Tuning an antibody Fv against an OmpA family protein

The target was an OmpA family protein from Paracoccaceae, possibly a single domain of it. All structures and binding changes here came from a computational model judging predicted interfaces, and none was measured.

Target sequence: MRRAIRENPGAVFLVEGHTDAVGSAAYNLLLSDRRAESVALALTEYFGVPPGNMIVQGYGESDLRVETQDPSQANRRAAVRNITPLLAGQR

Starting design: VH: EVQLVQSGAEVKKPGASVKVSCEASGYTFTDYAMNWVRQATGQGPEWMGWMLPRIGLTGYAQKFQGRVTLTGDTSISTAYMELSSLRSEDTAVYYCARNSGPIISSFEDEFALWGRGTLVTVSS VL: DIVMTQSPSILSASVGDRVTITCRASQTVGGYLAWYQQKPAEAPKLLIYKASTLQSGVPSRFSGSGSGTEFTLTISSLQPDDFGIYYCQQHFGRRINFGQGTKVEIK

The two are predicted to dock like this:
């Protein structure tokens, strides 16, 4: 992430928050937003990542890694994706 | 000239939906995020969400999750905001606003370019 | 959500006065803060971005300062055209919150 920004200062990373399927969908959207925000803040404070290189978004329970309605640590996650190629329309 | 042209005023009943359009011209539509902001009389602006036209990715403000849908049609450089289950509290002017800089630029996410606004009135 | 709190809510001043409006964030937003002016029946107009950078075409009597959680907008010599409502806006992580506004009235 830091190396990618040094090589392309305009690089854009999507910081995603996700939940499992436990709880209401509305609550899980709020929780996933908070999870993504916490990761973005940590990247800024501890790793020096500029906030301008990040888009922060929670997805609630809409993208399960493990298809279950039960509690699942695998589904409770944050992910960081370099979406710069998608936005440029190349690659 | 660079501009955003919004659709005309709407009058709706509670429980209905409204879809406001925002036609972009004078710049590459797919290079910039499109935002939607509403403002009720006497209130501050409220950000509703953004949409990335090239890939259709959206991010919504928590207050509007579940009721708002942001879309775009890149063939006509037009963004849309649809708000469902309307209530009288949704009476407001709805603006489209573009990020000042391209989405790949890391520091220009404020709004230098705004539409003129669309009044949506929700009344029984 | 990041809560943006402006003060004062209403500011009455005379032409030629130096006025200052503050905006406080509930958590750090770095330098990702903008200021807007809004006149009746118009869309907001961008004045300042990146906390302190003057938008093209905006008079030099406007200036901004601050970082992190506390920001100010200053009008060095208030003019009649400066009447209106001023809003701050944060965009950390491309999530957007506006302040509630500061109305500037000319005495």
């Amino acid at each position: 992430m830091r190396r990618a920004i040094r090589e392309n200062p305009g690089a854009v990373f999507l910081v995603e928050g996700h939940t499992d399927a436990v709880g209401s969908a509305a609550y899980n959207l709020l929780l996933s937003d908070r999870r993504a925000e916490s990761v973005a803040l940590a990247l800024t404070e501890y790793f020096g990542v500029p906030p301008g290189n990040m888009i922060v978004q929670g997805y609630g329970e809409s993208d399960l890694r493990v298809e279950t309605q039960d509690p699942s640590q695998a589904n409770r996650r944050a992910a960081v994706r370099n979406i710069t190629p998608l936005l440029a329309g190349q690659r | 000239e660079v501009q955003l042209v919004q659709s005309g005023a709407e009058v709706k009943k509670p429980g209905a939906s409204v879809k406001v359009s925002c036609e972009a011209s004078g710049y590459t539509f797919t290079d910039y995020a499109m935002n939607w902001v509403r403002q009720a009389t006497g209130q501050g602006p409220e950000w509703m969400g953004w949409m990335l036209p090239r890939i259709g990715l959206t991010g919504y403000a928590q207050k509007f999750q579940g009721r708002v849908t942001l879309t775009g049609d890149t063939s006509i450089s037009t963004a849309y905001m649809e708000l469902s289950s309307l209530r009288s509290e949704d009476t407001a002017v709805y603006y489209c606003a573009r990020n000042s800089g391209p989405i790949i630029s890391s520091f220009e996410d404020e709004f230098a370019l705004w539409g003129r606004g669309t009044l949506v009135t929700v009344s029984s | 959500d990041i809560v943006m709190t402006q003060s004062p809510s209403i500011l009455s001043a005379s032409v030629g006065d130096r006025v200052t409006i503050t905006c406080r964030a509930s958590q750090t937003v770095g330098g990702y803060l903008a200021w807007y002016q809004q006149k009746p029946a118009e869309a907001p107009k961008l004045l300042i971005y990146k906390a302190s950078t003057l938008q093209s075409g905006v008079p030099s009597r406007f200036s901004g300062s601050g970082s992190g959680t506390e920001f100010t907008l200053t009008i060095s010599s208030l003019q009649p055209d400066d009447f209106g409502i001023y809003y701050c806006q944060q965009h950390f992580g491309r999530r957007i919150n506006f302040g509630q506004g500061t109305k500037v009235e000319i005495k």

Numbering runs sequentially along each chain. Binder residues are marked heavy or light, and unmarked residues are the target's.

In the starting pose, heavy Arg54, Ile55, Ile103 and Ile104, from CDR-H2 and CDR-H3, gathered around the target's helical Leu87. Heavy Trp50 and light Arg94 lay against Ile55 on a target strand. Light Tyr32 and Phe92 covered Pro51, and light Arg95 formed a salt bridge with Asp33.

The first variant, heavy D109R, reversed the charge of a CDR-H3 aspartate with no steady target contact. It was predicted to be harmful and gave no reliable pose, for reasons the contacts did not reveal.

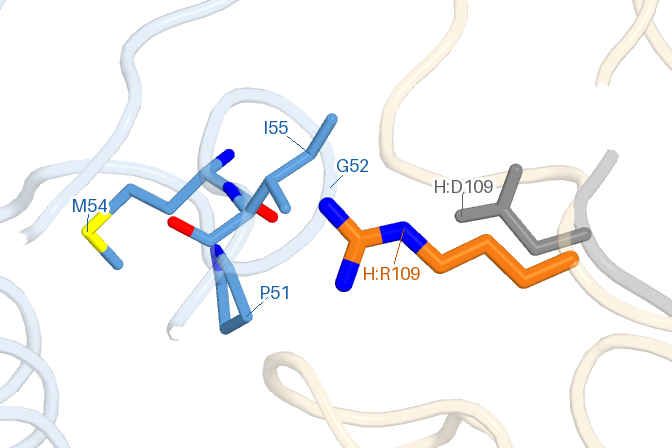
Heavy D109R overlaid on the earlier pose near Pro51 and Gly52, with the old side chain gray, the new one orange and target residues blue. Dashes in these pictures mark polar contacts in a single prediction; the description keeps to bonds found in a majority of the models.

Heavy L57R, S105G and S106T replaced a leucine resting on Leu14 and Tyr59 and two serines grazing Gly10 and Gly52. This was a poorer predicted binder, with an uncertain pose. Putting a charge against Leu14 may have contributed.

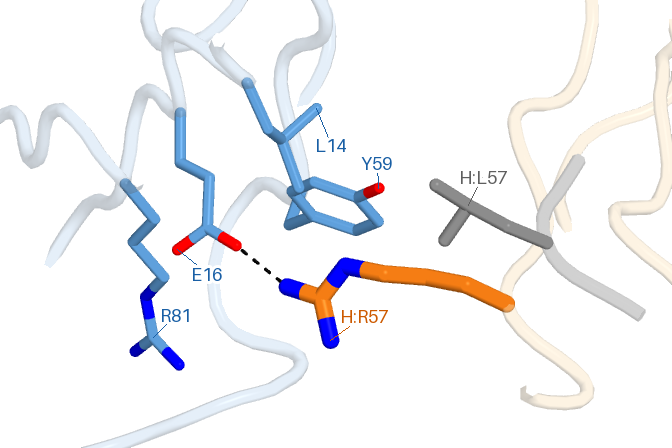
Heavy L57R near Leu14 and Tyr59.

Light G93L added a side chain in CDR-L3, where glycine had made a backbone hydrogen bond with Val56. The change was predicted to be very helpful, and the variant became the best design so far. The leucine packed against Ala40, Leu41, Pro51 and Val56, probably filling a hydrophobic hollow between helix and strand that glycine had left empty.

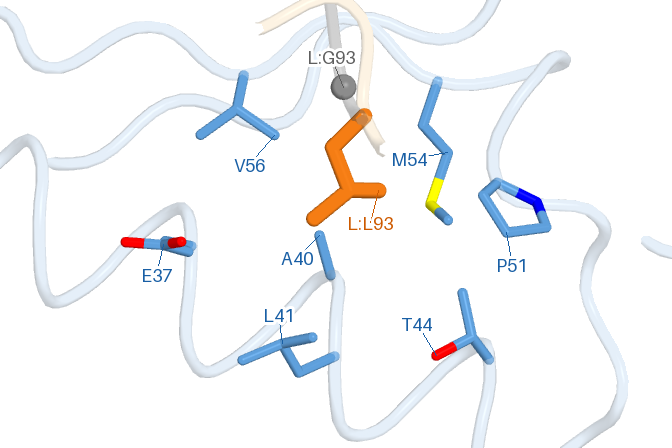
Light G93L among Ala40, Leu41, Pro51 and Val56.

On that background came heavy R54F and I104V with light Y32W. Heavy Arg54 had hydrogen-bonded to the Leu87 backbone, heavy Ile104 had touched Gly10, Thr84, Leu87 and Ala88, and light Tyr32 had covered Pro51 and bonded to the Gly52 backbone. The set was predicted to be harmful. The phenylalanine met Leu86 and Gly89, the valine reached only Val12 and Leu87, and the tryptophan merely brushed Pro51. Losing both hydrogen bonds probably mattered.

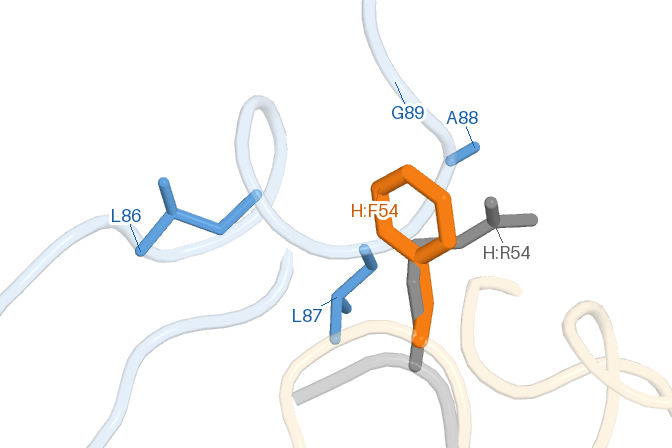
Heavy R54F beside Leu86, Leu87 and Gly89.

Heavy R54I, T58K and A112D changed the same arginine, a threonine grazing Gln57 and an alanine without steady contact. A poorer predicted binder resulted. The isoleucine kept Leu87 but lacked the arginine's hydrogen bond and reach to Ala88 and Gly89, while the new charges found no partners to compensate.

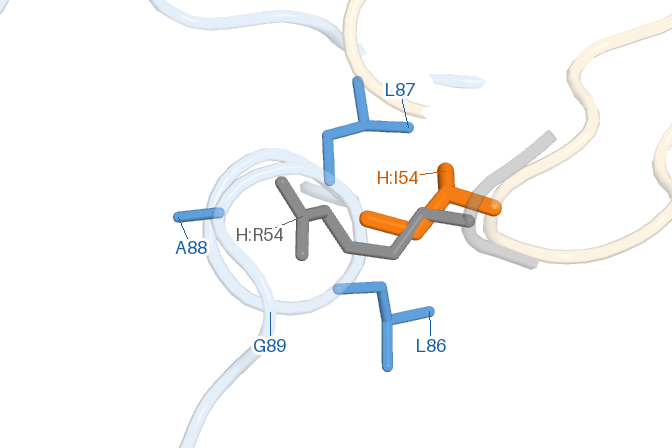
Heavy R54I beside Leu87 and Ala88.

Heavy S105L, at the serine near Gly10, was combined with light L93V and R95I. Light Leu93 had filled the hollow, and light Arg95 had held Asp33 and the Val56 backbone. These changes were predicted to be very harmful, leaving no dependable pose. Valine may have been too short, and isoleucine could not form a salt bridge.

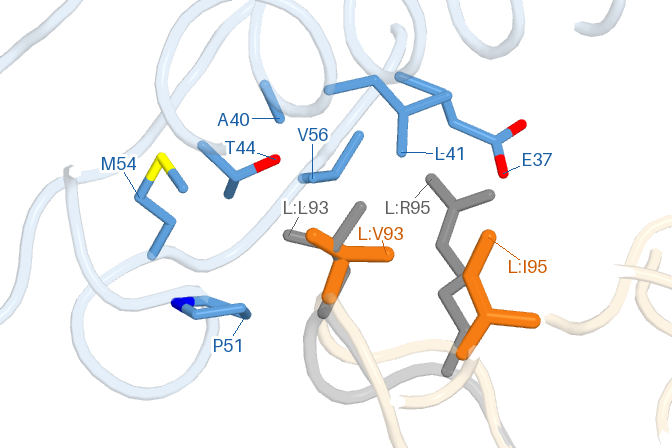
Light L93V and R95I overlaid on the earlier pose near Leu41 and Val56.

Heavy I104T and S105Y with light L93N altered the isoleucine on Leu87, the serine near Gly10 and the leucine in the hollow. The variant was a much poorer predicted binder and could not be placed with confidence. Two nonpolar contacts had turned polar, a plausible cause.

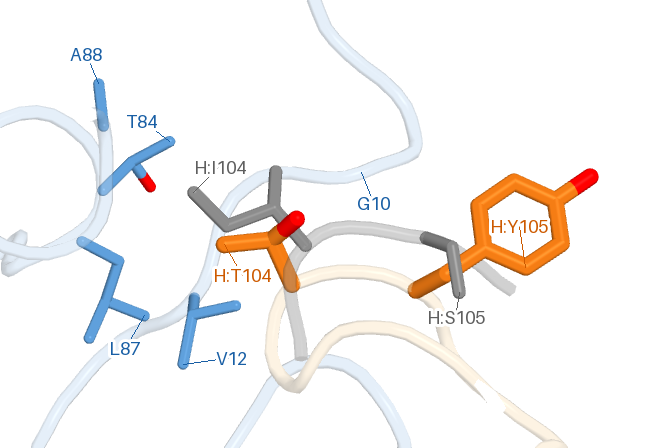
Heavy I104T and S105Y near Gly10 and Leu87.

Next, heavy S105M joined light Y32R and R95K, replacing that serine, the tyrosine on Pro51 and Gly52, and the arginine paired with Asp33. The combination was predicted to be very harmful, and its pose was unresolved. Lysine kept the charge, but perhaps could not replace arginine's spread of hydrogen bonds, and the ring over Pro51 was gone.

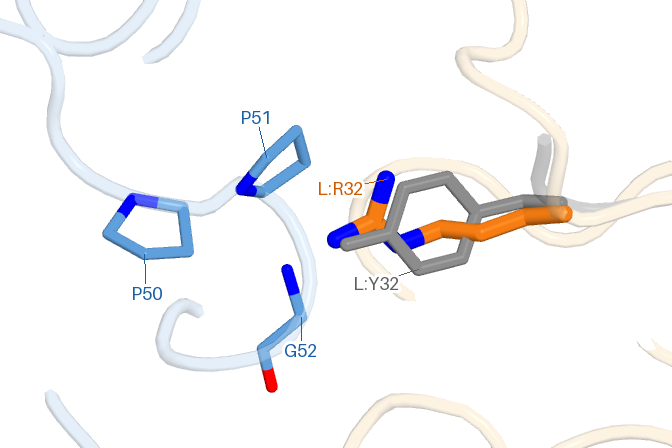
Light Y32R overlaid on the earlier pose near Pro51 and Gly52.

Heavy F107S and light Y32F changed two rings lying on Gly52, while light L93D changed the leucine in the hollow. Predicted binding was far poorer, with no trustworthy pose. Burying aspartate among nonpolar residues near Glu37 was probably costly, although it was not tested alone.

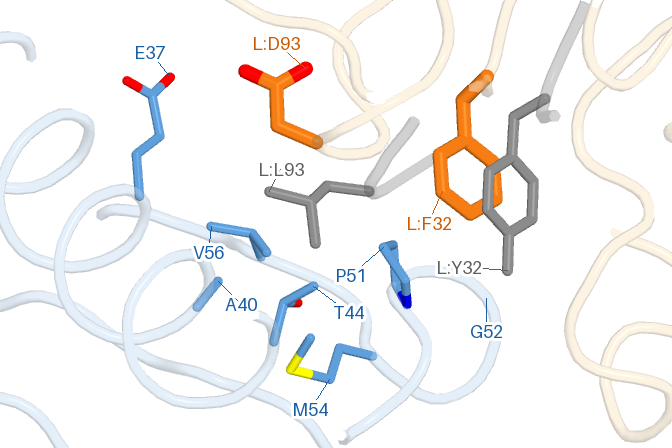
Light L93D and Y32F near Glu37, Pro51 and Val56.

Heavy L52F, R54N and I103L replaced three residues that all touched Leu87. Together they were predicted to be harmful. All three still met Leu87, the phenylalanine added Ile55, and the asparagine kept the backbone hydrogen bond but lost Ala88 and Gly89. That bond was evidently not enough to preserve the fit.

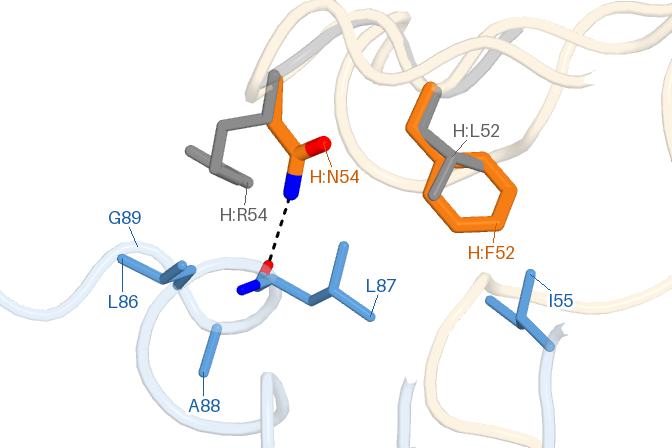
Heavy R54N and L52F around Ile55 and Leu87.

Light G30K lengthened a CDR-L1 residue that had no steady contact. It was predicted to be harmless but no help, and was not kept. The lysine only skimmed Thr44, probably remaining mostly in solvent.

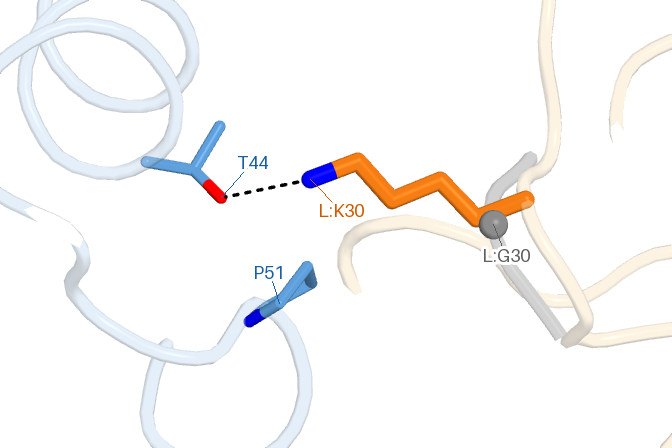
Light G30K near Thr44 and Pro51.

Light Y32L, F92L and R95Q replaced the two rings on Pro51, the second also touching Leu41, and the arginine at Asp33. This made a much poorer predicted binder without a credible pose. Reduced cover over Pro51 and the missing charge could both have contributed.

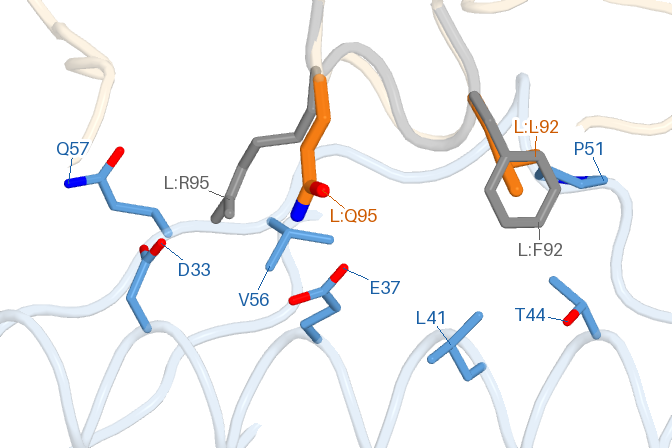
Light R95Q and F92L overlaid on the earlier pose near Asp33, Leu41 and Pro51.

Heavy W50G, L57M and S105R changed residues at Ile55, Leu14 and Gly10, respectively. They were predicted to be very harmful, and no firm pose emerged. Removing the whole tryptophan side chain from Ile55 seemed the likeliest cause.

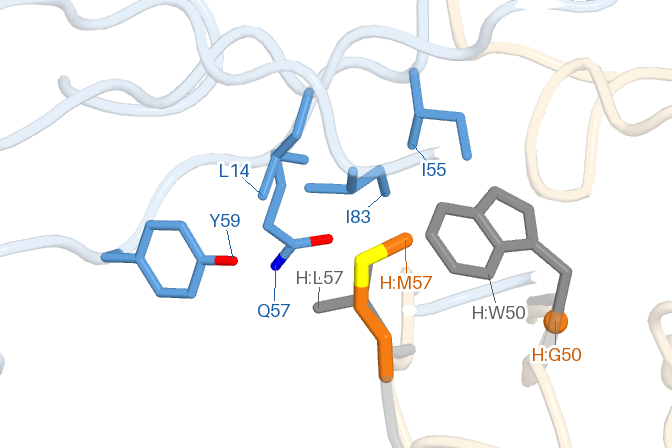
Heavy L57M and W50G overlaid on the earlier pose near Leu14 and Ile55.

Heavy S105N alone changed the serine grazing Gly10. It was predicted to be harmless, and the best design so far stayed in place. The asparagine packed against Gly10 and made a backbone hydrogen bond with it, so an extra contact did not guarantee a gain.

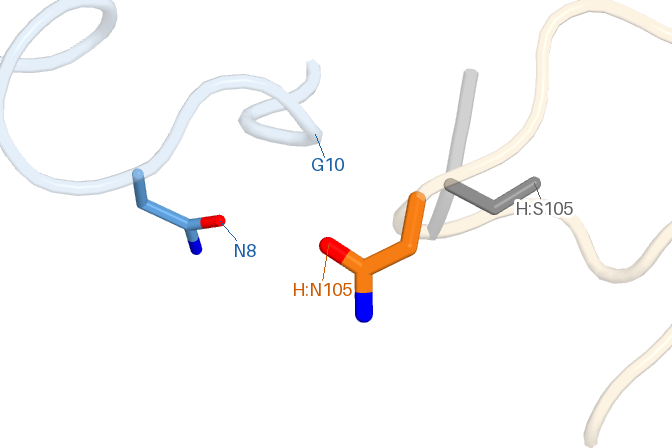
Heavy S105N near Asn8 and Gly10.

Heavy L52I, L57Y and I103V altered two residues on Leu87 and one on Leu14. The result was a poorer predicted binder. Those contacts persisted and the tyrosine hydrogen-bonded to Arg81, but heavy Arg54 lost Ala88 and heavy Ile104 lost Thr84, suggesting a looser fit along that helix.

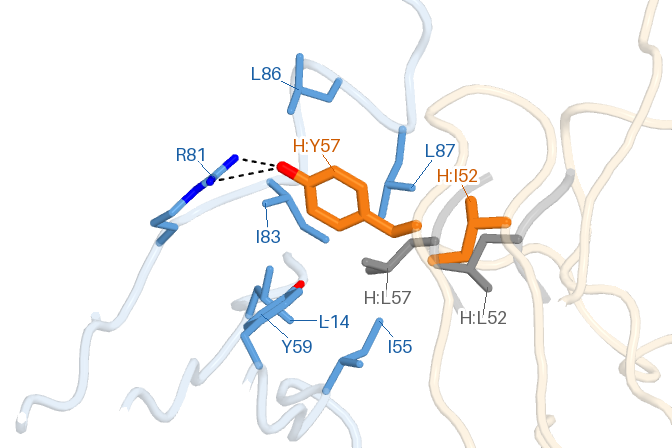
Heavy L57Y and L52I near Leu14, Arg81 and Leu87.

Heavy L52I, S105N and D109R were then combined, at the leucine on Leu87, the serine near Gly10 and the aspartate without steady contact. The set was predicted to be helpful and became the best design so far. The new residues hardly touched the target, but the pose shifted. Heavy Phe107 gained a backbone hydrogen bond with Gly52, heavy Ile103 reached Val12 and light Leu93 met Glu37, while light Arg95 left Asp33 and the same Ala88 and Thr84 contacts disappeared. The benefit may have come from this reseating. D109R had been predicted to be harmful alone in the starting design, so context appeared to matter.

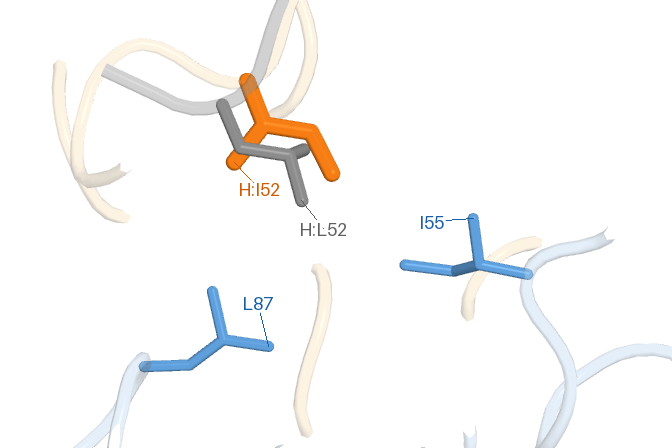
Heavy L52I near Ile55 and Leu87.

From there, heavy R54I, L57M and I104Y replaced the arginine bonded to Leu87, a leucine now barely reaching Leu14, and the isoleucine on Gly10, Leu87 and Ala88. This better predicted binder became the best design so far. The isoleucine packed on Leu87, the methionine on Leu14, and the tyrosine on Leu87, Ala88 and Arg91. Heavy Ser106 and Arg109 gained hydrogen bonds to the Gly10 and Pro51 backbones. These gains may have offset the lost arginine bond, though no single change could be credited.

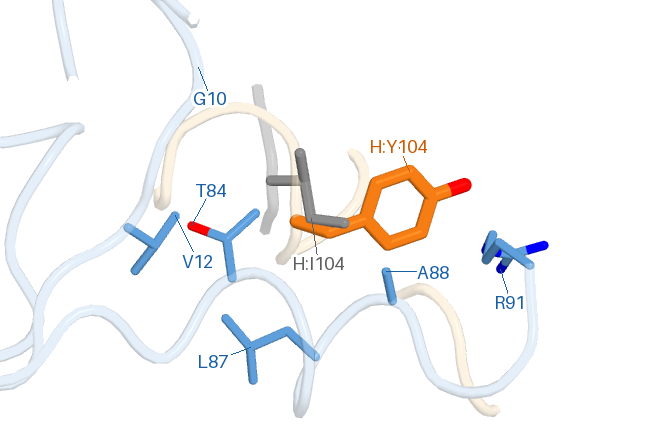
Heavy I104Y near Leu87, Ala88 and Arg91.

Heavy D31G, I54V and Y104I changed an aspartate salt-bridged to Arg91, the isoleucine on Leu87 and the new tyrosine. They were predicted to be harmful. The smaller residues at heavy 54 and 104 kept Leu87, but both Arg91 contacts vanished, as did the bonds to Gly10 and Pro51, which likely explained the decline.

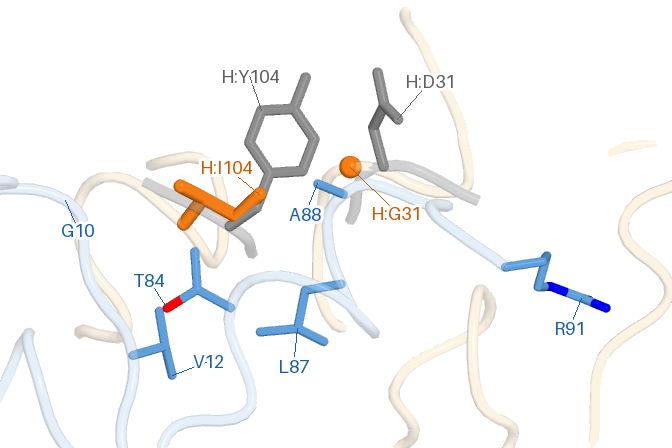
Heavy Y104I and D31G near Leu87 and Arg91.

The best design overall carried light G93L and heavy L52I, R54I, L57M, I104Y, S105N and D109R. It was a far better predicted binder than the start, with a confidently modelled interface.

Final design: VH: EVQLVQSGAEVKKPGASVKVSCEASGYTFTDYAMNWVRQATGQGPEWMGWMIPIIGMTGYAQKFQGRVTLTGDTSISTAYMELSSLRSEDTAVYYCARNSGPIYNSFEREFALWGRGTLVTVSS VL: DIVMTQSPSILSASVGDRVTITCRASQTVGGYLAWYQQKPAEAPKLLIYKASTLQSGVPSRFSGSGSGTEFTLTISSLQPDDFGIYYCQQHFLRRINFGQGTKVEIK

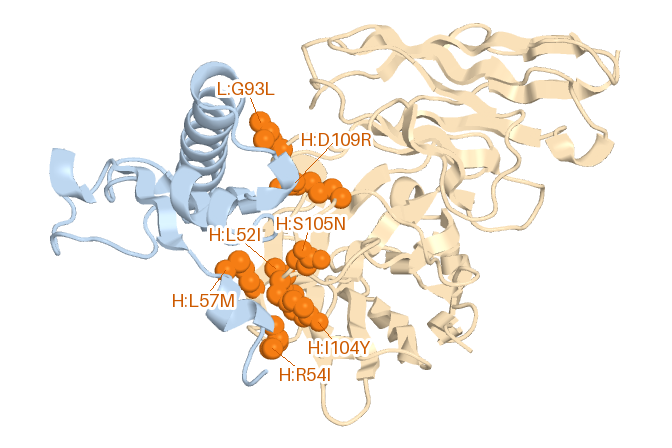
The final complex, with the target pale blue, the binder pale orange and side chains differing from the start as orange spheres.

Against this target, the predictions favored nonpolar packing at two patches. Leucine at light 93 filled the hollow by Ala40, Leu41 and Pro51, the only gain traced to one change, with aromatic light 32 and 92 alongside. Hydrophobic heavy 54, 55 and 103 and a tyrosine at heavy 104 surrounded Leu87. Between the patches, heavy Trp50 and Phe107 covered Ile55, and heavy Met57 met Leu14.

The favored design also matched charges, pairing light Arg94 with Asp33, light Arg95 with Glu37 and heavy Asp31 with Arg91, while heavy 106, 107 and 109 hydrogen-bonded to exposed target backbone. The predictions argued against shorter or polar residues at light 93, replacing light Arg95 or Tyr32, and stripping the rings from heavy 50, 104 or 107, although most of those warnings rested on changes made in groups.